Researcher: The target is a Streptomyces ATPase, or possibly one domain of it: MTDHTQQPVTITSFGYGHAPAPEATAVYDVRAHFRDPHVDPALRHQTAESPDVFATVMNTPGVAALVDCIVHTVFSYRAGPTPAPITIAIGCVGGRHRSAAIAIRVAQILAGAQMPATLEHRDIARPVIARPETSTGDTAPATAAGGR

The starting antibody Fv is: VH: EVQLQESGPSLVKPSQTLSLTCSVTGDSITSAFWSWIRKFPGNKLEYMGYIMSNGITFYHPSLKSRISITRDTSKNQYYLQLNSVTTEDTATYYCARYYLDYWGQGTSVTVSS VL: DIVLTQSPATLSVTPGDSVSLSCRASQSVEHSLHWYQQKSHESPRLLIKYVSGRASGIPSRFSGSGSGTDFTLSINSVETEDFGMYFCQQDFKNPHTFGGGTKLEIK

Co-folded model of the target and the binder:
Amino acid sequence: MTDHTQQPVTITSFGYGHAPAPEATAVYDVRAHFRDPHVDPALRHQTAESPDVFATVMNTPGVAALVDCIVHTVFSYRAGPTPAPITIAIGCVGGRHRSAAIAIRVAQILAGAQMPATLEHRDIARPVIARPETSTGDTAPATAAGGR
Amino acid sequence: EVQLQESGPSLVKPSQTLSLTCSVTGDSITSAFWSWIRKFPGNKLEYMGYIMSNGITFYHPSLKSRISITRDTSKNQYYLQLNSVTTEDTATYYCARYYLDYWGQGTSVTVSS
Amino acid sequence: DIVLTQSPATLSVTPGDSVSLSCRASQSVEHSLHWYQQKSHESPRLLIKYVSGRASGIPSRFSGSGSGTDFTLSINSVETEDFGMYFCQQDFKNPHTFGGGTKLEIK
Repeated sequence: MTDHTQQPVTITSFGYGHAPAPEATAVYDVRAHFRDPHVDPALRHQTAESPDVFATVMNTPGVAALVDCIVHTVFSYRAGPTPAPITIAIGCVGGRHRSAAIAIRVAQILAGAQMPATLEHRDIARPVIARPETSTGDTAPATAAGGR
Repeated sequence: EVQLQESGPSLVKPSQTLSLTCSVTGDSITSAFWSWIRKFPGNKLEYMGYIMSNGITFYHPSLKSRISITRDTSKNQYYLQLNSVTTEDTATYYCARYYLDYWGQGTSVTVSS
Repeated sequence: DIVLTQSPATLSVTPGDSVSLSCRASQSVEHSLHWYQQKSHESPRLLIKYVSGRASGIPSRFSGSGSGTDFTLSINSVETEDFGMYFCQQDFKNPHTFGGGTKLEIK
């Protein structure tokens, strides 16, 4: 009878190029290790809402395993003897591609595991709702030059 | 190089328990999630359930009262147990990695008197 | 449960034809829709992951499109080795489900 939803889970995607990582229980930096050397530069103008971008990110070697690890981390924190909010932040440079796609997939798997999470996209061009939106902006001009 | 192989009986009597083993090579079963799928006569596929890398399981609701998926990490194996089988459980059973990119060869199981 | 409805159930074509196979979901599966091929006496083979991502080793004549509830697998210039069963599958929500399949056969 007692409400068992007192341990909220939040999955946040963000871009290091826009602002520092948000305060979170765990932060995953996906900038360096998950660049696909064969990625078409034209995909930069799309977001994780695009099937091509989403598929490219999810099919990047190591990303599926990372998604599984993040899900495992959430369950580990939930299993702890003291309940507390669990917040996971996932960051790439712009917050439109890798971090957004990974966050979406983590949230889907958690929901399927009867552990629904709030999904937030801090730096996608539109407000975070249930999924990332296409940005009409070009991610290239903000490379490392953006205010952090 | 991930390879999966099903093993177990090809014939099970009604009301008994079907027990299958999936042996995995080329990957540790603790580094991924693992699934059981079956194909009925007539080419209908059913996703039976999966076990996560931490051992948590999810089952198809129609099977929830009868199914168990477990693992033995020291043998790099995971298992299907399906209780109280009927002739309607006659199918080819596949083990597969969660993302269904690697499948076993399948094992045909007939439930018959 | 999310029901995936594939059409047509059977598609008879001549090698060289271009074809489209439909998969329609009873509710949105977002991008979590995948395509498999199964030939007689073989295990299913992953063709397309996440709507449009061609799996390793899959010829470029296979492509996928769609979003939300309506998805299409396209085969440009069907070859004789392409005949067999095709299934869509969603892993957006438990229980994960498969479509009923489309049989691609020689005319």

Where does it sit?

Modeller: On a mostly helical surface. The heavy chain covers the target's Ala64, Asp68, His72 and Phe75. The light chain covers Glu49 to Met58, along with Arg105, Gln108 and Gly112. Numbering runs sequentially along each chain, without an antibody scheme. However believable they seem, all structures and binding effects here are computed, not measured.

Researcher: What does light-chain H31K do?

Modeller: It is predicted to be strongly deleterious. Light-chain His31, in CDR-L1, hydrogen-bonds to the backbone of target Glu49 and lies against Glu49, Pro51 and Phe54. With lysine, no reliable binding arrangement emerges. A positive charge near glutamate looks attractive, but a flexible chain probably cannot replace the ring's fit.

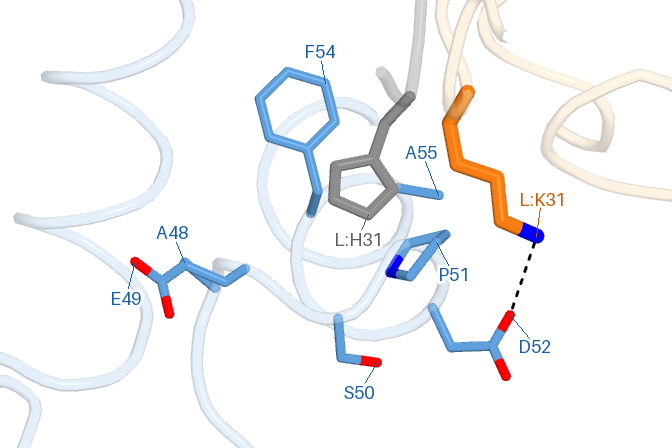
Light-chain H31K near target Glu49, Pro51 and Phe54, with the old side chain gray, the new one orange and target residues blue. These views use one predicted model apiece and draw its polar contacts as dashes; some don't hold up in repeat predictions, and the text doesn't count them.

Researcher: And light-chain Y50R?

Modeller: The prediction is again severely deleterious. This CDR-L2 tyrosine rests against target Phe54, Ala55, Met58 and Arg105, and hydrogen-bonds to Arg105. The mutant's placement becomes uncertain. Arginine presumably suits the hydrophobic patch poorly and brings like charges together.

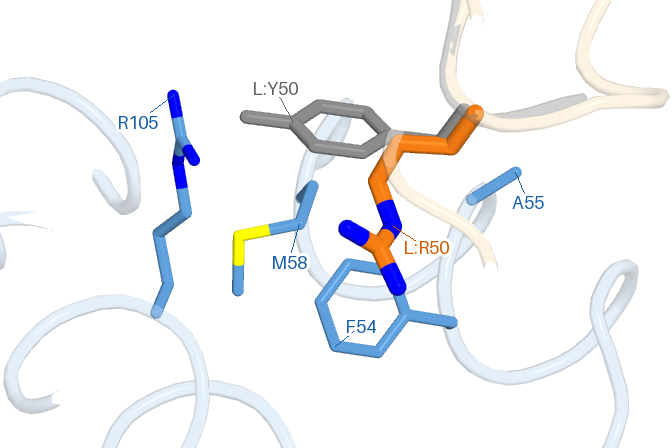
Light-chain Y50R, overlaid on the earlier design's pose, with target Phe54, Ala55, Met58 and Arg105.

Researcher: What about heavy-chain Y50L?

Modeller: That substitution is predicted to be deleterious. The CDR-H2 tyrosine only grazes target Gly112, and leucine makes no lasting contact. So small a loss does not explain the result.

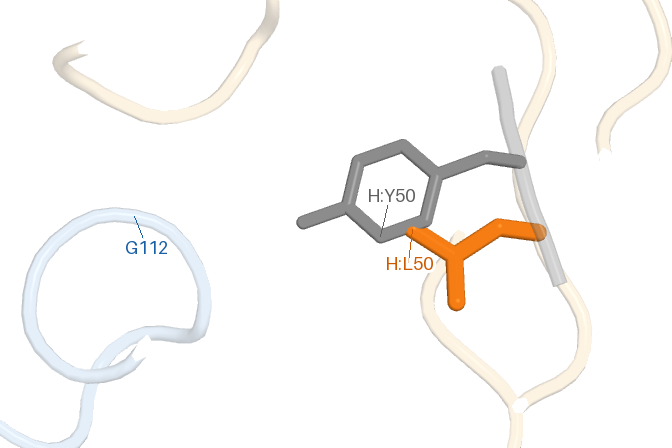
Heavy-chain Y50L beside target Gly112.

Researcher: How does heavy-chain A32R fare?

Modeller: It is predicted to be beneficial and becomes the incumbent, the design that subsequent mutants build on and are compared with. Alanine in CDR-H1 scarcely reaches target Asp68. Arginine forms a salt bridge with it and lies against target Ala65, so the gain likely comes from added reach and complementary charge.

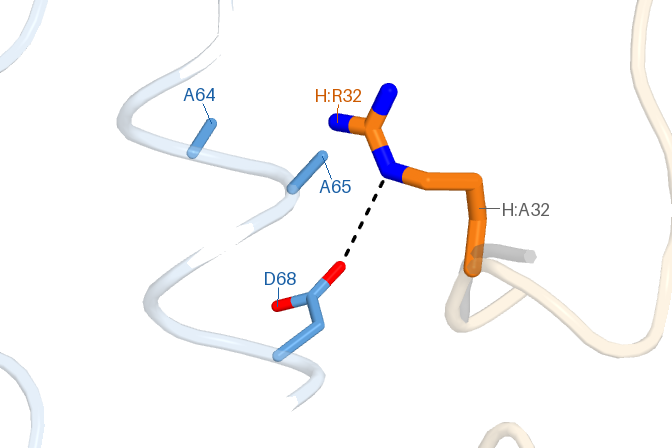
Heavy-chain A32R with target Ala64, Ala65 and Asp68.

Researcher: What happens with heavy-chain Y98G?

Modeller: A strongly deleterious effect is predicted. This CDR-H3 tyrosine only brushes target Arg105 and Ile109, and glycine has no steady contact. But heavy-chain Arg32 also loses its Asp68 salt bridge and Ala65 contact, while heavy-chain Phe33 loses target Val71. The tyrosine may brace the neighbouring loops, which glycine would leave looser.

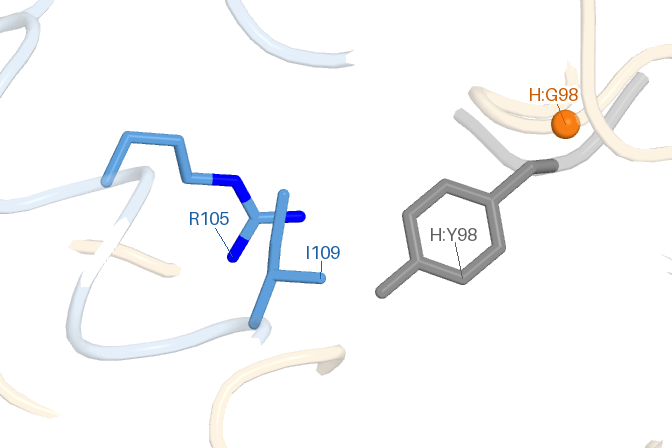
Heavy-chain Y98G with target Arg105 and Ile109.

Researcher: And heavy-chain Y98H?

Modeller: Histidine is predicted to be deleterious too, though less so. It also fails to hold the light contacts with Arg105 and Ile109. A smaller, more polar ring perhaps supplies only part of the tyrosine's support.

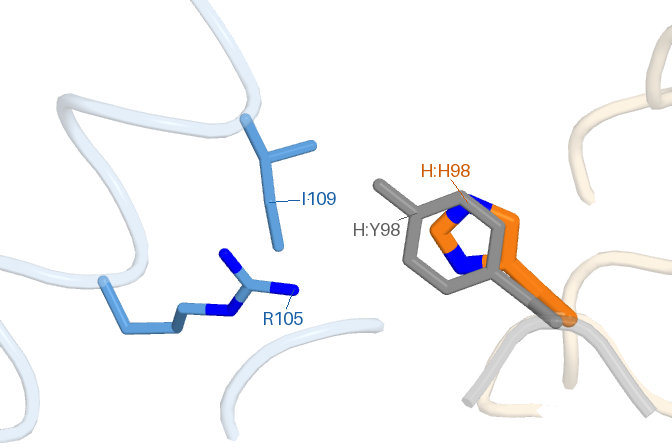
Heavy-chain Y98H with target Arg105 and Ile109.

Researcher: What about light-chain V51I/F92A?

Modeller: The pair is predicted to be beneficial and joins A32R in the incumbent. In CDR-L2, isoleucine keeps valine's contact with target Pro51, perhaps filling the space better. In CDR-L3, phenylalanine lies against target Gln108, which alanine hardly reaches. The contacts show no obvious gain, and neither substitution can be credited separately.

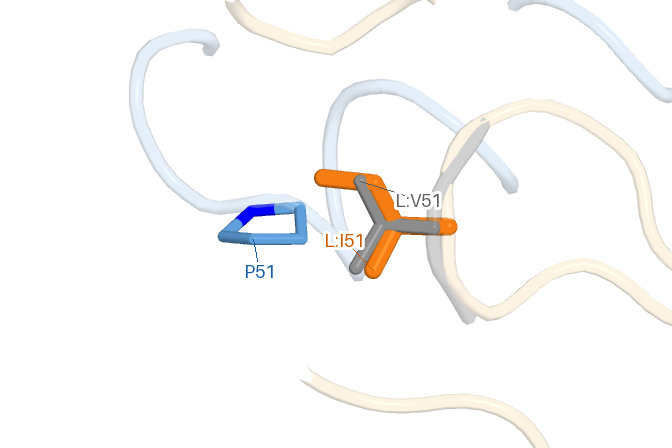
Light-chain V51I beside target Pro51.

Researcher: What does light-chain D91S do?

Modeller: The predicted effect is heavily deleterious. This CDR-L3 aspartate holds target Arg105 through a salt bridge and a backbone hydrogen bond, and serine keeps only the latter. Heavy-chain Tyr99 gains a hydrogen bond to the target's Ala64 backbone, but heavy-chain Arg32 loses its bridge to Asp68. Losing both charge pairs probably accounts for the drop.

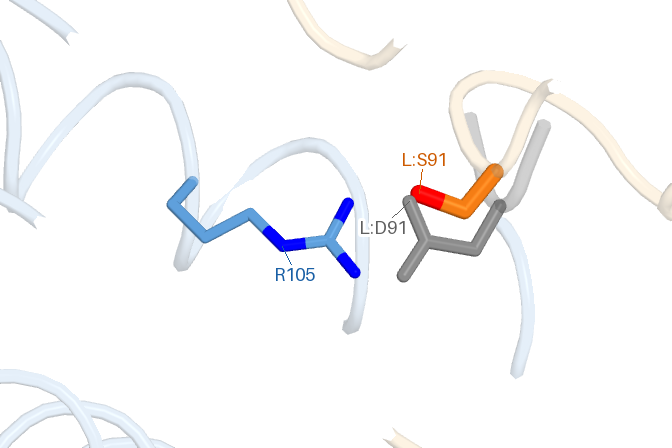
Light-chain D91S beside target Arg105.

Researcher: How about heavy-chain F33L/Y98H?

Modeller: Together they are predicted to be deleterious. Phe33 in CDR-H1 meets target Asp68 and Val71, whereas leucine keeps only Asp68. His98 now lies against target Ile109, and heavy-chain Met52 and Ser53 gain contacts with target His72, evidently without compensating. Y98H was already unfavorable alone, so leucine's share is unclear.

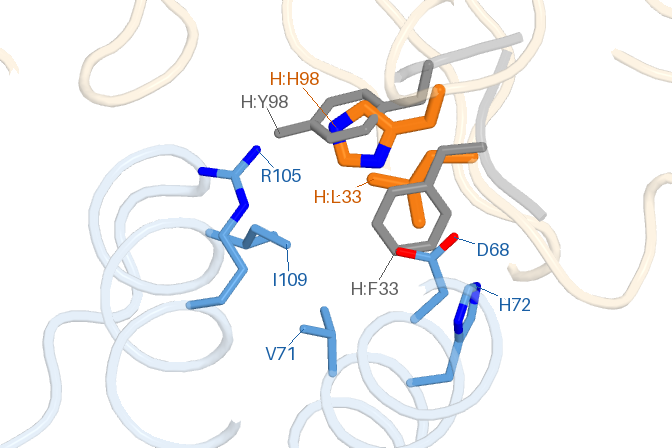
Heavy-chain F33L/Y98H with target Asp68, Val71, His72, Arg105 and Ile109.

Researcher: And light-chain S32Y?

Modeller: It is predicted to be neutral, so the incumbent keeps serine. That CDR-L1 serine hydrogen-bonds to target Arg105 and Gln108, whereas tyrosine lies against both and Phe54. Light-chain Glu30 and His31 lose hydrogen bonds to Gln108 and Glu49, and the light-chain Asp91 backbone switches from Arg105 to Gln108. Meanwhile heavy-chain Tyr99 reaches Arg105, and light-chain Arg54 reaches target Asn59. The gains and losses seem to cancel.

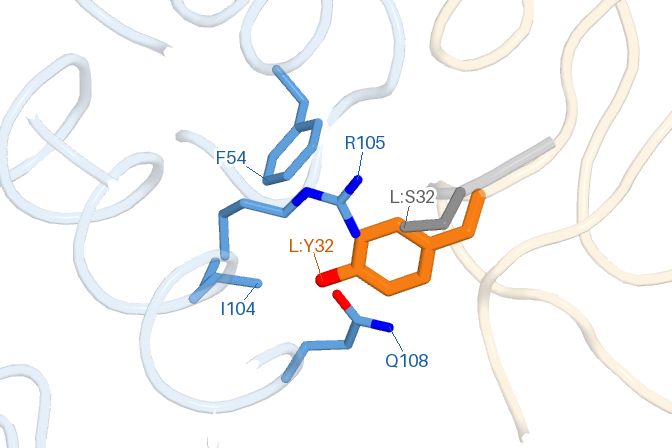
Light-chain S32Y with target Phe54, Arg105 and Gln108.

Researcher: What does heavy-chain Y50N give?

Modeller: Essentially no change is predicted, and it is not kept. The tyrosine's faint contacts with target Gly112 and Ala113 vanish, as does the hydrogen bond from light-chain Ser52 to target Asp52. Heavy-chain Phe33 and Thr57 pick up target Phe75 and Gln114, and light-chain His31 picks up target Ser50. These may compensate, but why asparagine is tolerated when leucine was not, in an earlier background, remains unclear.

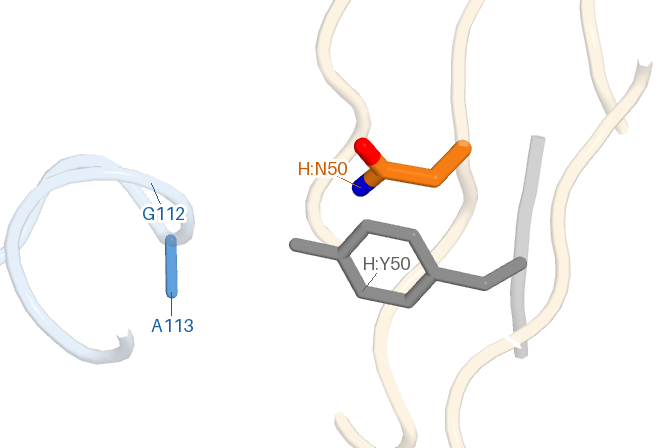
Heavy-chain Y50N with target Gly112 and Ala113.

Researcher: What about heavy-chain S53G?

Modeller: This one is predicted to be beneficial, and the incumbent takes it up. The CDR-H2 serine hydrogen-bonds to target His72, and glycine does so through its backbone. Removing the side chain may let the loop settle more comfortably against the helix.

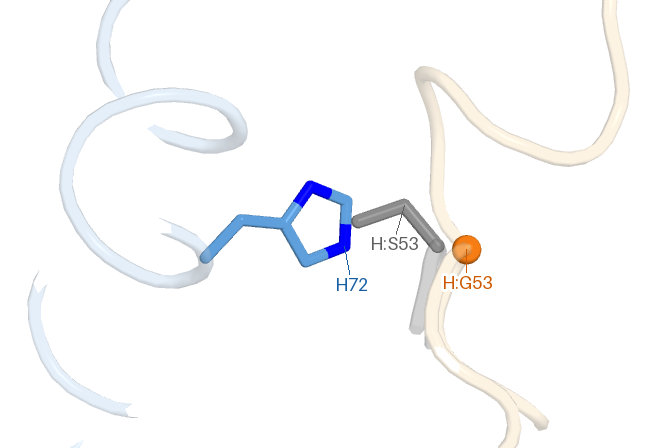
Heavy-chain S53G beside target His72.

Researcher: And heavy-chain Y50R with light-chain Y50R?

Modeller: The combination is predicted to be strongly deleterious. The heavy-chain tyrosine skims target Gly112 and Ala113, while the light-chain one engages Phe54, Ala55, Met58 and Arg105. With both replaced, the complex cannot be modelled with confidence. Light-chain Y50R had that effect alone, so this says little about the heavy-chain arginine.

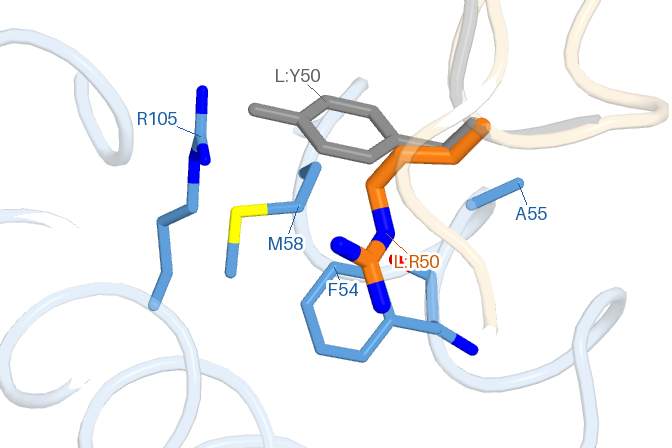
Light-chain Y50R, overlaid on the earlier design's pose, with target Phe54, Ala55, Met58 and Arg105.

Researcher: How does heavy-chain I56S fare?

Modeller: The prediction is deleterious. The CDR-H2 isoleucine rests against target Phe75, while serine holds no stable contact. Heavy-chain Asn54 shifts from His72 to Phe75, and heavy-chain Met52 gains target Ala113, but these apparently cannot replace a hydrophobic side chain against the ring.

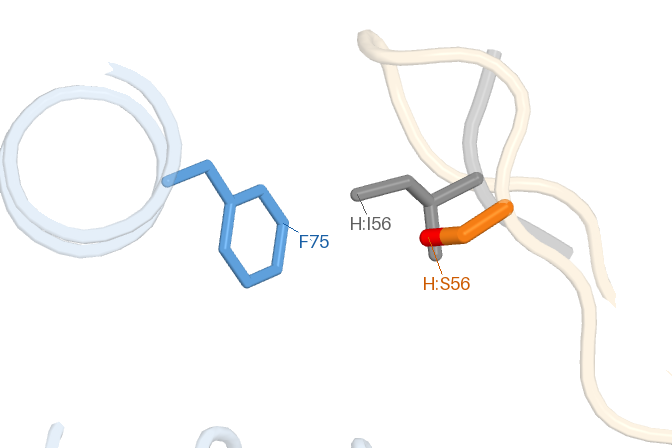
Heavy-chain I56S beside target Phe75.

Researcher: Which design comes out best overall?

Modeller: The one carrying heavy-chain A32R/S53G and light-chain V51I/F92A. It is predicted to be far better than the start, with a confidently modelled interface: VH: EVQLQESGPSLVKPSQTLSLTCSVTGDSITSRFWSWIRKFPGNKLEYMGYIMGNGITFYHPSLKSRISITRDTSKNQYYLQLNSVTTEDTATYYCARYYLDYWGQGTSVTVSS VL: DIVLTQSPATLSVTPGDSVSLSCRASQSVEHSLHWYQQKSHESPRLLIKYISGRASGIPSRFSGSGSGTDFTLSINSVETEDFGMYFCQQDAKNPHTFGGGTKLEIK

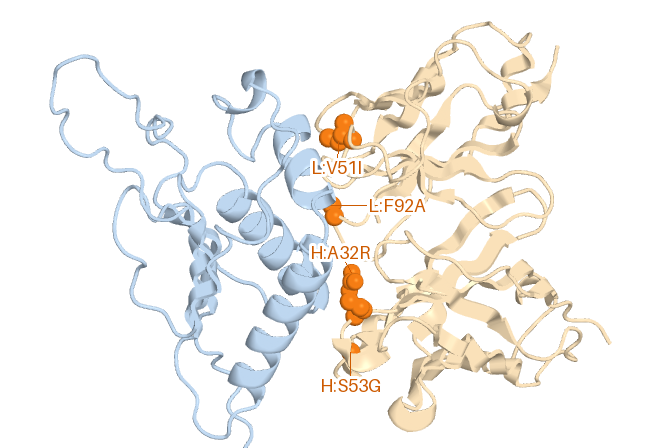
The final complex, with the target pale blue, the binder pale orange and side chains that differ from the start as orange spheres.

Researcher: So what does this target want from a binder?

Modeller: The predictions favor two salt bridges: heavy-chain Arg32 to target Asp68, and light-chain Asp91 to target Arg105. They favor rings at light-chain His31 and Tyr50 around target Phe54, a hydrophobic heavy-chain residue 56 against target Phe75, and tyrosine at heavy-chain 98, seemingly as support. Glycine suits heavy-chain 53 beside target His72, and light-chain Ile51 and Ala92 are favored as a pair. Heavy-chain Tyr99 contacts target Ala64, Asp68 and Ile109, though it is never varied.

Light-chain 32 accepts serine or tyrosine, and heavy-chain 50 accepts tyrosine or asparagine but fares worse with leucine. The predictions argue against long, positively charged replacements for light-chain His31 and Tyr50, against neutralizing light-chain Asp91, and against shrinking heavy-chain Ile56 or Tyr98.